# Nanobody variants against PsbQ-like protein 3

The target is chloroplastic PsbQ-like protein 3 from lamiids.

Target sequence: MEAISCQQTASGFDFGMTAPEQTLEEAESGIKGHAQSLIQVKELLEAESWNAAQKALRKSSAHLKQDMYTIIQAKPGSERPELRKLYSDLFNSVTRLDYAARDENVPRIWDCYGNVVSALSNILSRL

Starting nanobody (both chains are numbered sequentially): QVQLQESGGGLVQAGGSLRLSCAASGTISKFDVLGWYRQAPGKERELVASIVLDVLTNYADSVKGRFTISRDNAKNTVYLQMNSLKPEDTAVYYCAVELPLRPRRNGEPDYWGQGTQVTVSS

The two are predicted to dock like this:
Amino acid sequence: MEAISCQQTASGFDFGMTAPEQTLEEAESGIKGHAQSLIQVKELLEAESWNAAQKALRKSSAHLKQDMYTIIQAKPGSERPELRKLYSDLFNSVTRLDYAARDENVPRIWDCYGNVVSALSNILSRL
Amino acid sequence: QVQLQESGGGLVQAGGSLRLSCAASGTISKFDVLGWYRQAPGKERELVASIVLDVLTNYADSVKGRFTISRDNAKNTVYLQMNSLKPEDTAVYYCAVELPLRPRRNGEPDYWGQGTQVTVSS
């Protein structure tokens, strides 16, 4: 692999900084659609519409942060530490993709996109 | 290399149902986007439904509430349940696979099936 890696350090996310304004029912009913929106950013990356891709990433990320925060807070306390790690992994990966798109670094963008999809799968399988 | 084979098409009266199947020869992961497309006479091929990560589904507005995409990982098969069929659903239906970790070539899925005809009589 000669391309720039997606593993460059990104700013960490503090789980406790988000205060959801939605109910658990709203979060559970909306999370799949918001996750699909995140996956669909691929279309903008393919079109090399970097500014639009960053905007879509940030919108989908904001929705998912709210949904996932709400759902995790409703889980038994014994499950929350691992779920918070998966949450952090996901949104750090989104930040790395956002930086790759800002930098217009095509090989790194596709590496980072793969990491976003993988991290999304990991947390969705636990919620 | 993935090879896809559709089945389950045919002639059905309006209001009826059909279930299309797409068997894959080769490994398909949950990260692959599995889709059903259709092409009616004189029209461009359009996405009907897609599924990724086993649970994330997307539907064309024209089929929402009537069609359901699903996957059976043990059988390496994806399905399209089509209910409340209308003459406007008449088309050749194609199964397709998109590899998720790289850009699509020319905006198209990476692998296509041969297609199966669905004809809905009024």
């Amino acid at each position: 692999m000669e391309a720039i890696s997606c593993q460059q350090t990104a700013s960490g996310f503090d789980f406790g900084m988000t205060a959801p304004e939605q109910t658990l029912e709203e979060a559970e009913s909306g999370i799949k659609g918001h996750a699909q929106s995140l996956i669909q950013v691929k279309e903008l990356l393919e079109a090399e519409s970097w500014n639009a891709a960053q905007k879509a990433l940030r919108k989908s990320s904001a929705h998912l942060k709210q949904d996932m925060y709400t759902i995790i807070q409703a889980k038994p306390g014994s499950e929350r530490p691992e779920l918070r790690k998966l949450y952090s992994d996901l949104f750090n990966s989104v930040t790395r993709l956002d930086y790759a798109a800002r930098d217009e670094n095509v090989p790194r963008i596709w590496d980072c996109y793969g990491n976003v999809v993988s991290a999304l799968s990991n947390i969705l399988s636990r919620l | 290399q993935v090879q896809l084979q559709e089945s389950g098409g045919g002639l059905v009266q309006a209001g009826g149902s059909l279930r299309l199947s797409c068997a894959a020869s080769g490994t398909i992961s949950k990260f692959d986007v599995l889709g059903w497309y259709r092409q009616a006479p004189g029209k461009e091929r359009e996405l009907v439904a897609s599924i990724v990560l086993d649970v994330l589904t997307n539907y064309a507005d024209s089929v929402k509430g009537r069609f359901t995409i699903s996957r059976d990982n043990a059988k390496n098969t994806v399905y399209l349940q089509m209910n409340s069929l209308k003459p406007e659903d008449t088309a050749v239906y194609y199964c397709a696979v998109e590899l998720p970790l790289r850009p699509r070539r020319n905006g198209e899925p990476d692998y296509w099936g041969q297609g199966t005809q669905v004809t809905v009589s009024s």

All structures and binding outcomes described here are computed predictions, not measurements.

## Loop contacts along the target helices

Leu101→Pro in the binder's CDR3 is strongly disfavored by the calculation relative to the starting design. Leucine rests against target Gly114, whereas the proline variant has no reliable pose. Proline shortens the side chain and restricts the backbone, which may distort the loop.

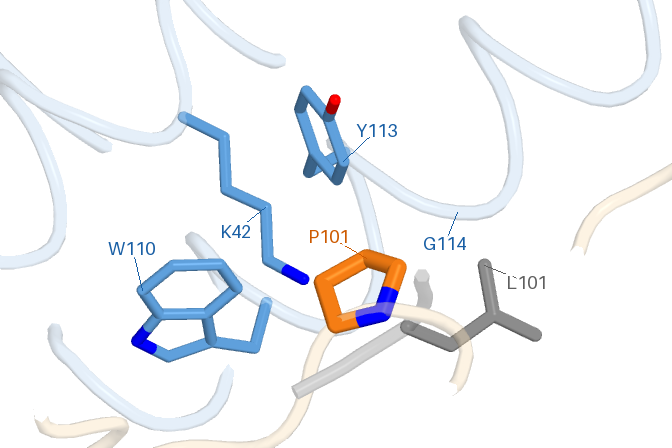
Leu101→Pro overlaid on the earlier pose near target Lys42, Trp110, Tyr113 and Gly114, with the old side chain gray, the new one orange and target residues blue. In every panel, a dashed line is a polar contact in that particular model; the text counts only contacts that most of the models share.

With Phe31→Asp in CDR1, the modelled interface deteriorates. The phenyl ring covers target Val117, Ser118 and Ser121, and without it the binder cannot be placed confidently. A small, charged side chain probably suits this uncharged patch poorly.

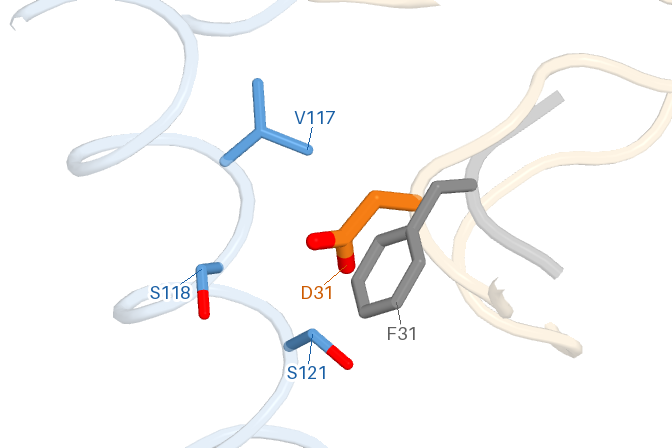
Phe31→Asp beside target Val117, Ser118 and Ser121.

Leu56→Phe in CDR2 is heavily disfavored. Leucine lies against target Lys32 and Ala35, and the variant yields no dependable pose. Both side chains are hydrophobic, so the ring's size or shape is the likely difficulty.

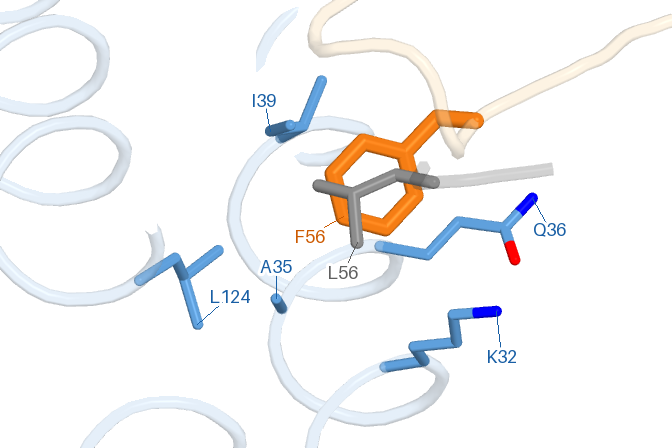
Leu56→Phe near target Lys32, Ala35, Gln36, Ile39 and Leu124.

The calculation also disfavors Leu53→Ile in CDR2 combined with Arg104→Lys in CDR3. In the running best, Leu53 contacts target Leu120 and Ser121, while Arg104 lies along target Glu46, forming a salt bridge and a backbone hydrogen bond. Although both substitutions are conservative, the pose becomes uncertain, and this variant cannot separate their effects.

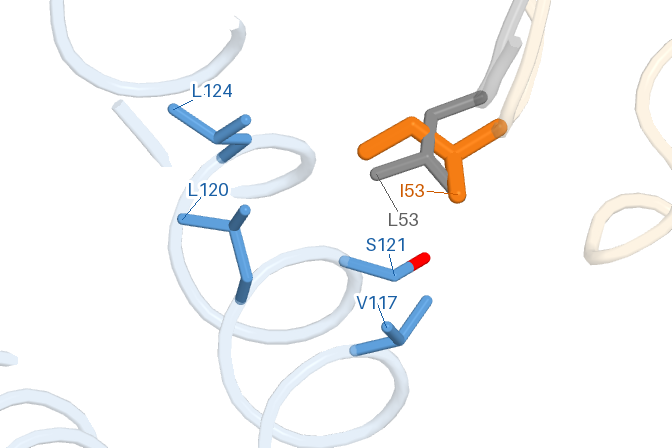
Leu53→Ile near target Val117, Leu120, Ser121 and Leu124.

When Leu56→Phe is paired with Arg104→Leu, the modelled interface deteriorates sharply, again without a reliable pose. Leucine cannot form the salt bridge to target Glu46. However, Leu56→Phe is already very costly alone, so the effect of losing that charge remains unknown.

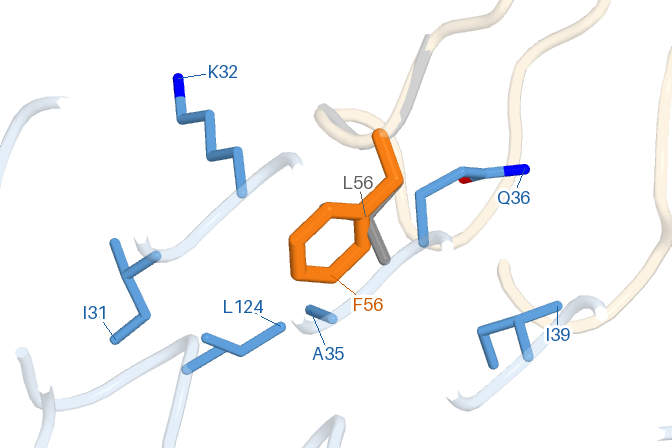
Leu56→Phe overlaid on the earlier pose near target Lys32, Ala35, Gln36 and Leu124.

## CDR1 and CDR3 around target Lys42 and Val117

Asp32→Asn in CDR1 together with Leu99→Asn in CDR3 is strongly favored, and this variant becomes the running best. Binder residue 32 has no persistent target contact in either form, and residue 99 keeps its backbone hydrogen bond to target Lys42. The contacts therefore do not explain the gain. Removing a charge or altering loop conformation could contribute, but neither substitution can be credited separately.

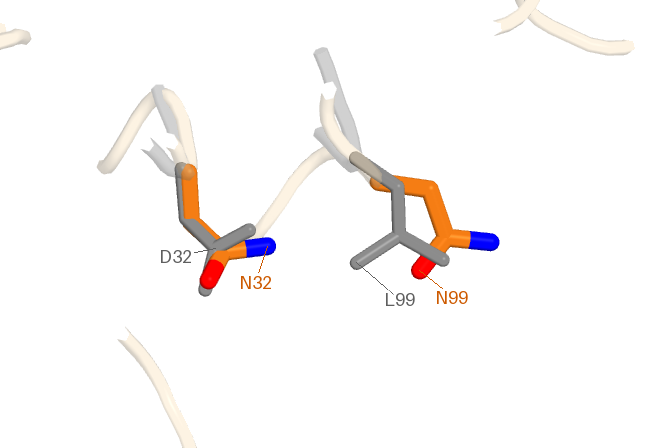
Leu99→Asn and Asp32→Asn, with no target residue close enough to be drawn.

Pro109→Tyr in CDR3 makes the modelled interface deteriorate greatly. The proline has no lasting contact with the target, yet its replacement leaves the pose unresolved. Its ring may help hold CDR3 in shape.

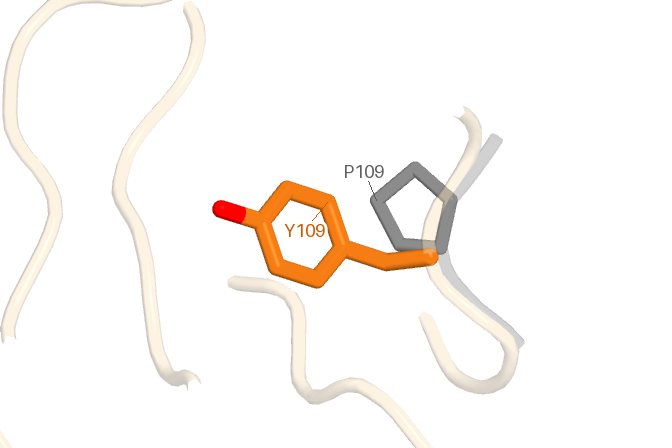
Pro109→Tyr overlaid on the earlier pose, with no target residue close enough to be drawn.

With Pro100→Leu in CDR3, the modelled interface improves, and the substitution is carried forward. Proline makes no consistent contact, whereas leucine reaches target Ile39 and Val117 and forms a backbone hydrogen bond to target Lys42. Covering these hydrophobic side chains plausibly drives the gain.

Elsewhere, binder Leu53 gains contact with target Ile39, and binder Asn58 hydrogen-bonds to target Gln36. These gains outweigh, or at least accompany, some losses: binder Phe31 leaves target Val117 and Ser121, binder Lys30 loses its hydrogen bond to that serine, and binder Arg104 approaches the like-charged target Lys42.

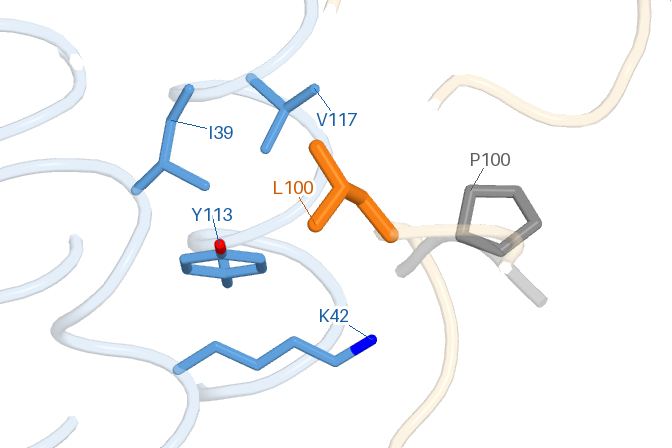
Pro100→Leu among target Ile39, Lys42, Tyr113 and Val117.

Asn32→Val in CDR1 is favored by the calculation and joins the running best. Asparagine now grazes target Val117, and valine has no stable target contact. The neighbouring Phe31, however, settles against target Val117 and Ser118, while binder Val52 and Leu53 release target Ile39 and binder Asn58 loses its bond to target Gln36. The benefit appears indirect, perhaps because valine helps position CDR1.

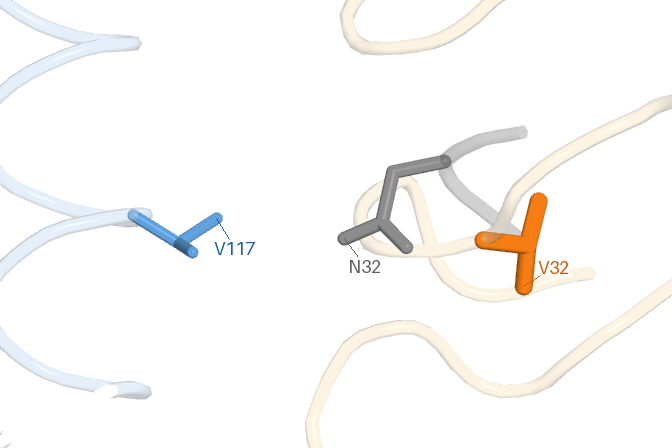
Asn32→Val near target Val117.

## CDR2 and the neighbouring loops

Leu56→Ser in CDR2 is disfavored. In the running best, this leucine spans target Lys32, Ala35, Gln36 and Leu124, but serine reaches only Gln36. Binder Leu53 and Leu100 also lose contact with target Leu120 and Ile39, respectively. Together with the phenylalanine result, this suggests a site suited to a medium-sized aliphatic side chain.

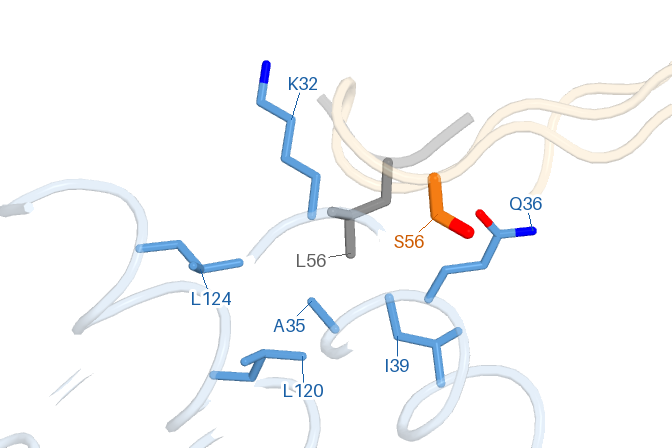
Leu56→Ser near target Lys32, Ala35, Gln36 and Leu124.

With Val55→Arg in CDR2 and Leu100→Phe in CDR3, the modelled interface deteriorates markedly. Valine only brushes target Lys32, whereas arginine lies against target Leu124 and hydrogen-bonds to its backbone. Phenylalanine keeps the leucine's interactions and adds packing against target Lys42 and Tyr113. These richer contacts do not explain the outcome. Crowding by the ring or a positive charge near target Lys32 could be responsible.

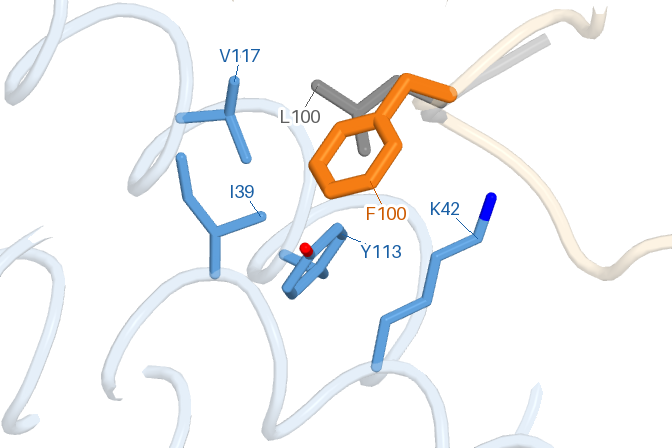
Leu100→Phe among target Ile39, Lys42, Tyr113 and Val117.

Thr57→Ser in CDR2 with Leu101→Met in CDR3 leaves the modelled interface essentially unchanged, and neither is retained. Serine gives up a marginal contact with target Gln36. Methionine preserves the leucine's contact with target Val117 and extends to Gly114, with no net benefit from the pair.

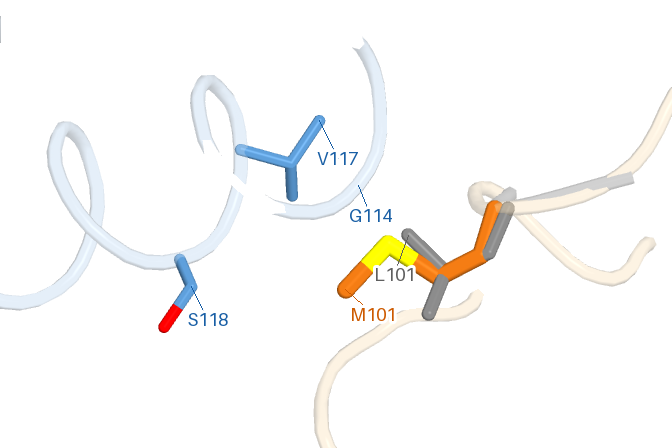
Leu101→Met near target Gly114, Val117 and Ser118.

Val55→Gln in CDR2 is neither favored nor disfavored, so valine stays. The longer glutamine turns a glancing contact with target Lys32 into closer packing. This position seems peripheral enough to accept a neutral polar side chain.

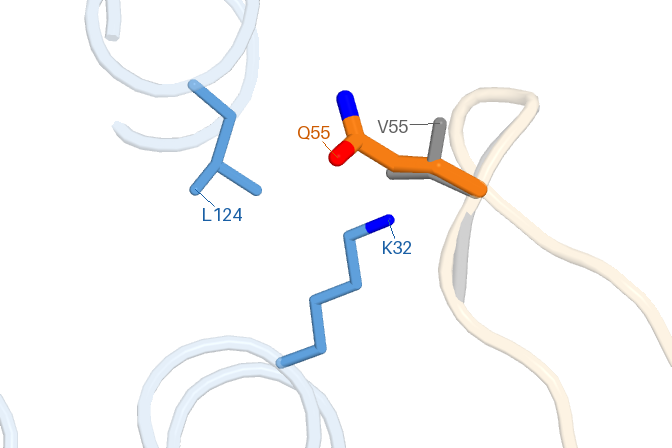
Val55→Gln near target Lys32 and Leu124.

Leu101→Phe with Arg104→Lys, both in CDR3, is about neutral and is not adopted. Phenylalanine covers target Gly114 as well as Val117, and lysine reproduces the arginine's interactions with target Glu46. Binder Lys30 gains a hydrogen bond to target Ser121, but binder Leu100 loses its contacts. Tolerance of lysine here points toward Leu53→Ile as the cause of the earlier paired loss, although the backgrounds differ.

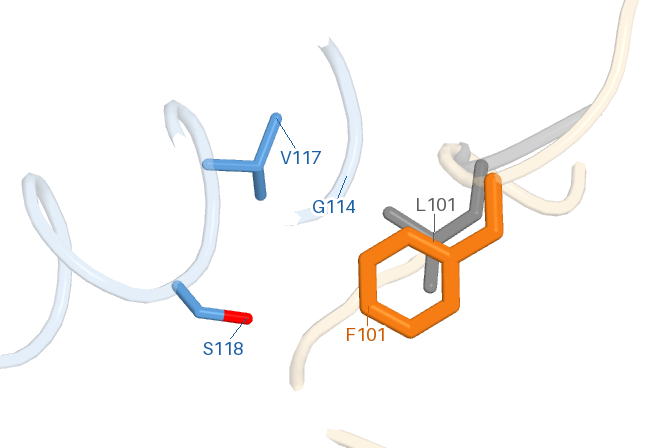
Leu101→Phe near target Gly114, Val117 and Ser118.

The calculation strongly disfavors Lys30→Arg in CDR1 combined with Leu53→Asp in CDR2. Arginine replaces a faint contact with target Ser121 by a hydrogen bond to target Asn122. Aspartate hydrogen-bonds to target Ser121 but abandons Leu120. Binder Leu100 also loses its hold on target Ile39 and Lys42, and binder Leu101 leaves target Val117. Placing a carboxylate on a hydrophobic patch is the likelier cause, though it is not tested alone.

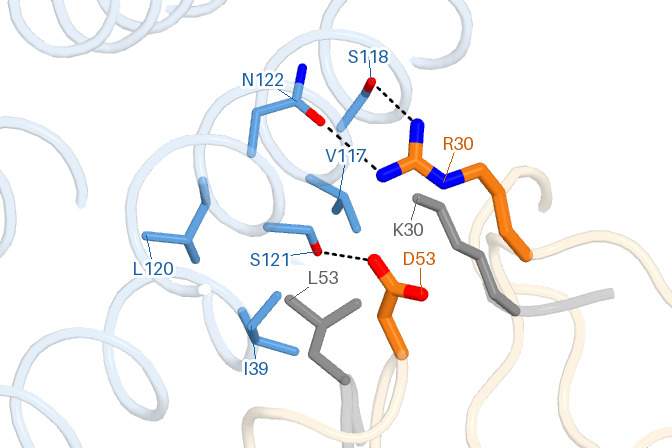
Leu53→Asp and Lys30→Arg near target Val117, Leu120, Ser121 and Asn122.

With Val52→Gln and Asn58→His in CDR2, the modelled interface deteriorates. Valine only skims target Gln36 and Ile39, whereas glutamine hydrogen-bonds to the former and packs against the latter. Histidine, like asparagine, remains at the fringe of target Gln36 and Gln40. Binder Leu100 loses contact with target Ile39, so glutamine may be displacing a better hydrophobic partner.

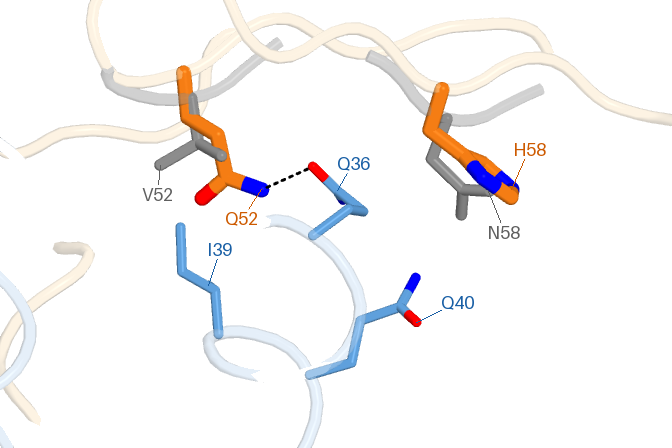
Val52→Gln and Asn58→His near target Gln36, Ile39 and Gln40.

Leu101→Ile in CDR3 makes no appreciable difference to the modelled interface, and leucine is kept. Isoleucine maintains contact with target Val117 and adds Gly114. As with methionine and phenylalanine, the extra contact brings no evident advantage.

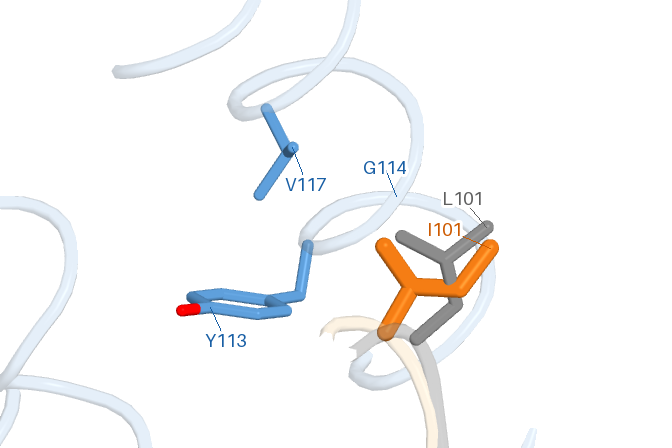
Leu101→Ile near target Tyr113, Gly114 and Val117.

## The complete interface

The best design overall carries Asp32→Val, Leu99→Asn and Pro100→Leu. It is strongly favored over the starting nanobody, and its interface is predicted with confidence.

Final nanobody: QVQLQESGGGLVQAGGSLRLSCAASGTISKFVVLGWYRQAPGKERELVASIVLDVLTNYADSVKGRFTISRDNAKNTVYLQMNSLKPEDTAVYYCAVENLLRPRRNGEPDYWGQGTQVTVSS

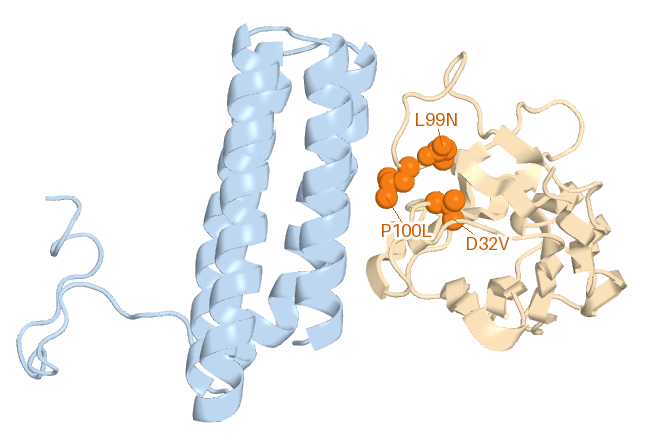
The final complex, with the target pale blue, the binder pale orange and side chains that differ from the start shown as orange spheres.

## What the target wants from a binder

The predictions favor hydrophobic coverage of the target's helical face. Binder Leu100 bridges target Ile39 and Val117, and binder Phe31 covers target Val117, Ser118 and Ser121. In CDR2, Leu53 sits on target Leu120 and Ser121, while Leu56 fits among target Lys32, Ala35, Gln36 and Leu124. Binder position 101 appears to accept varied hydrophobic side chains, but not proline.

At the charged edge, target Lys42 pairs with binder Glu98 and hydrogen-bonds to the backbone at binder positions 99, 100 and 102. Binder Pro103 rests on target Trp110. Target Glu46 pairs with a positive side chain at binder position 104, where lysine seems able to replace arginine. Away from direct side-chain contacts, the calculation favors binder Val32 and Pro109, with Asn99 supported only as part of a pair.

The predictions argue against aspartate at binder position 31 and probably 53, and against either a ring or a small polar residue at 56. Added contacts or hydrogen bonds are not sufficient grounds for a substitution, particularly when the existing hydrophobic packing is disturbed.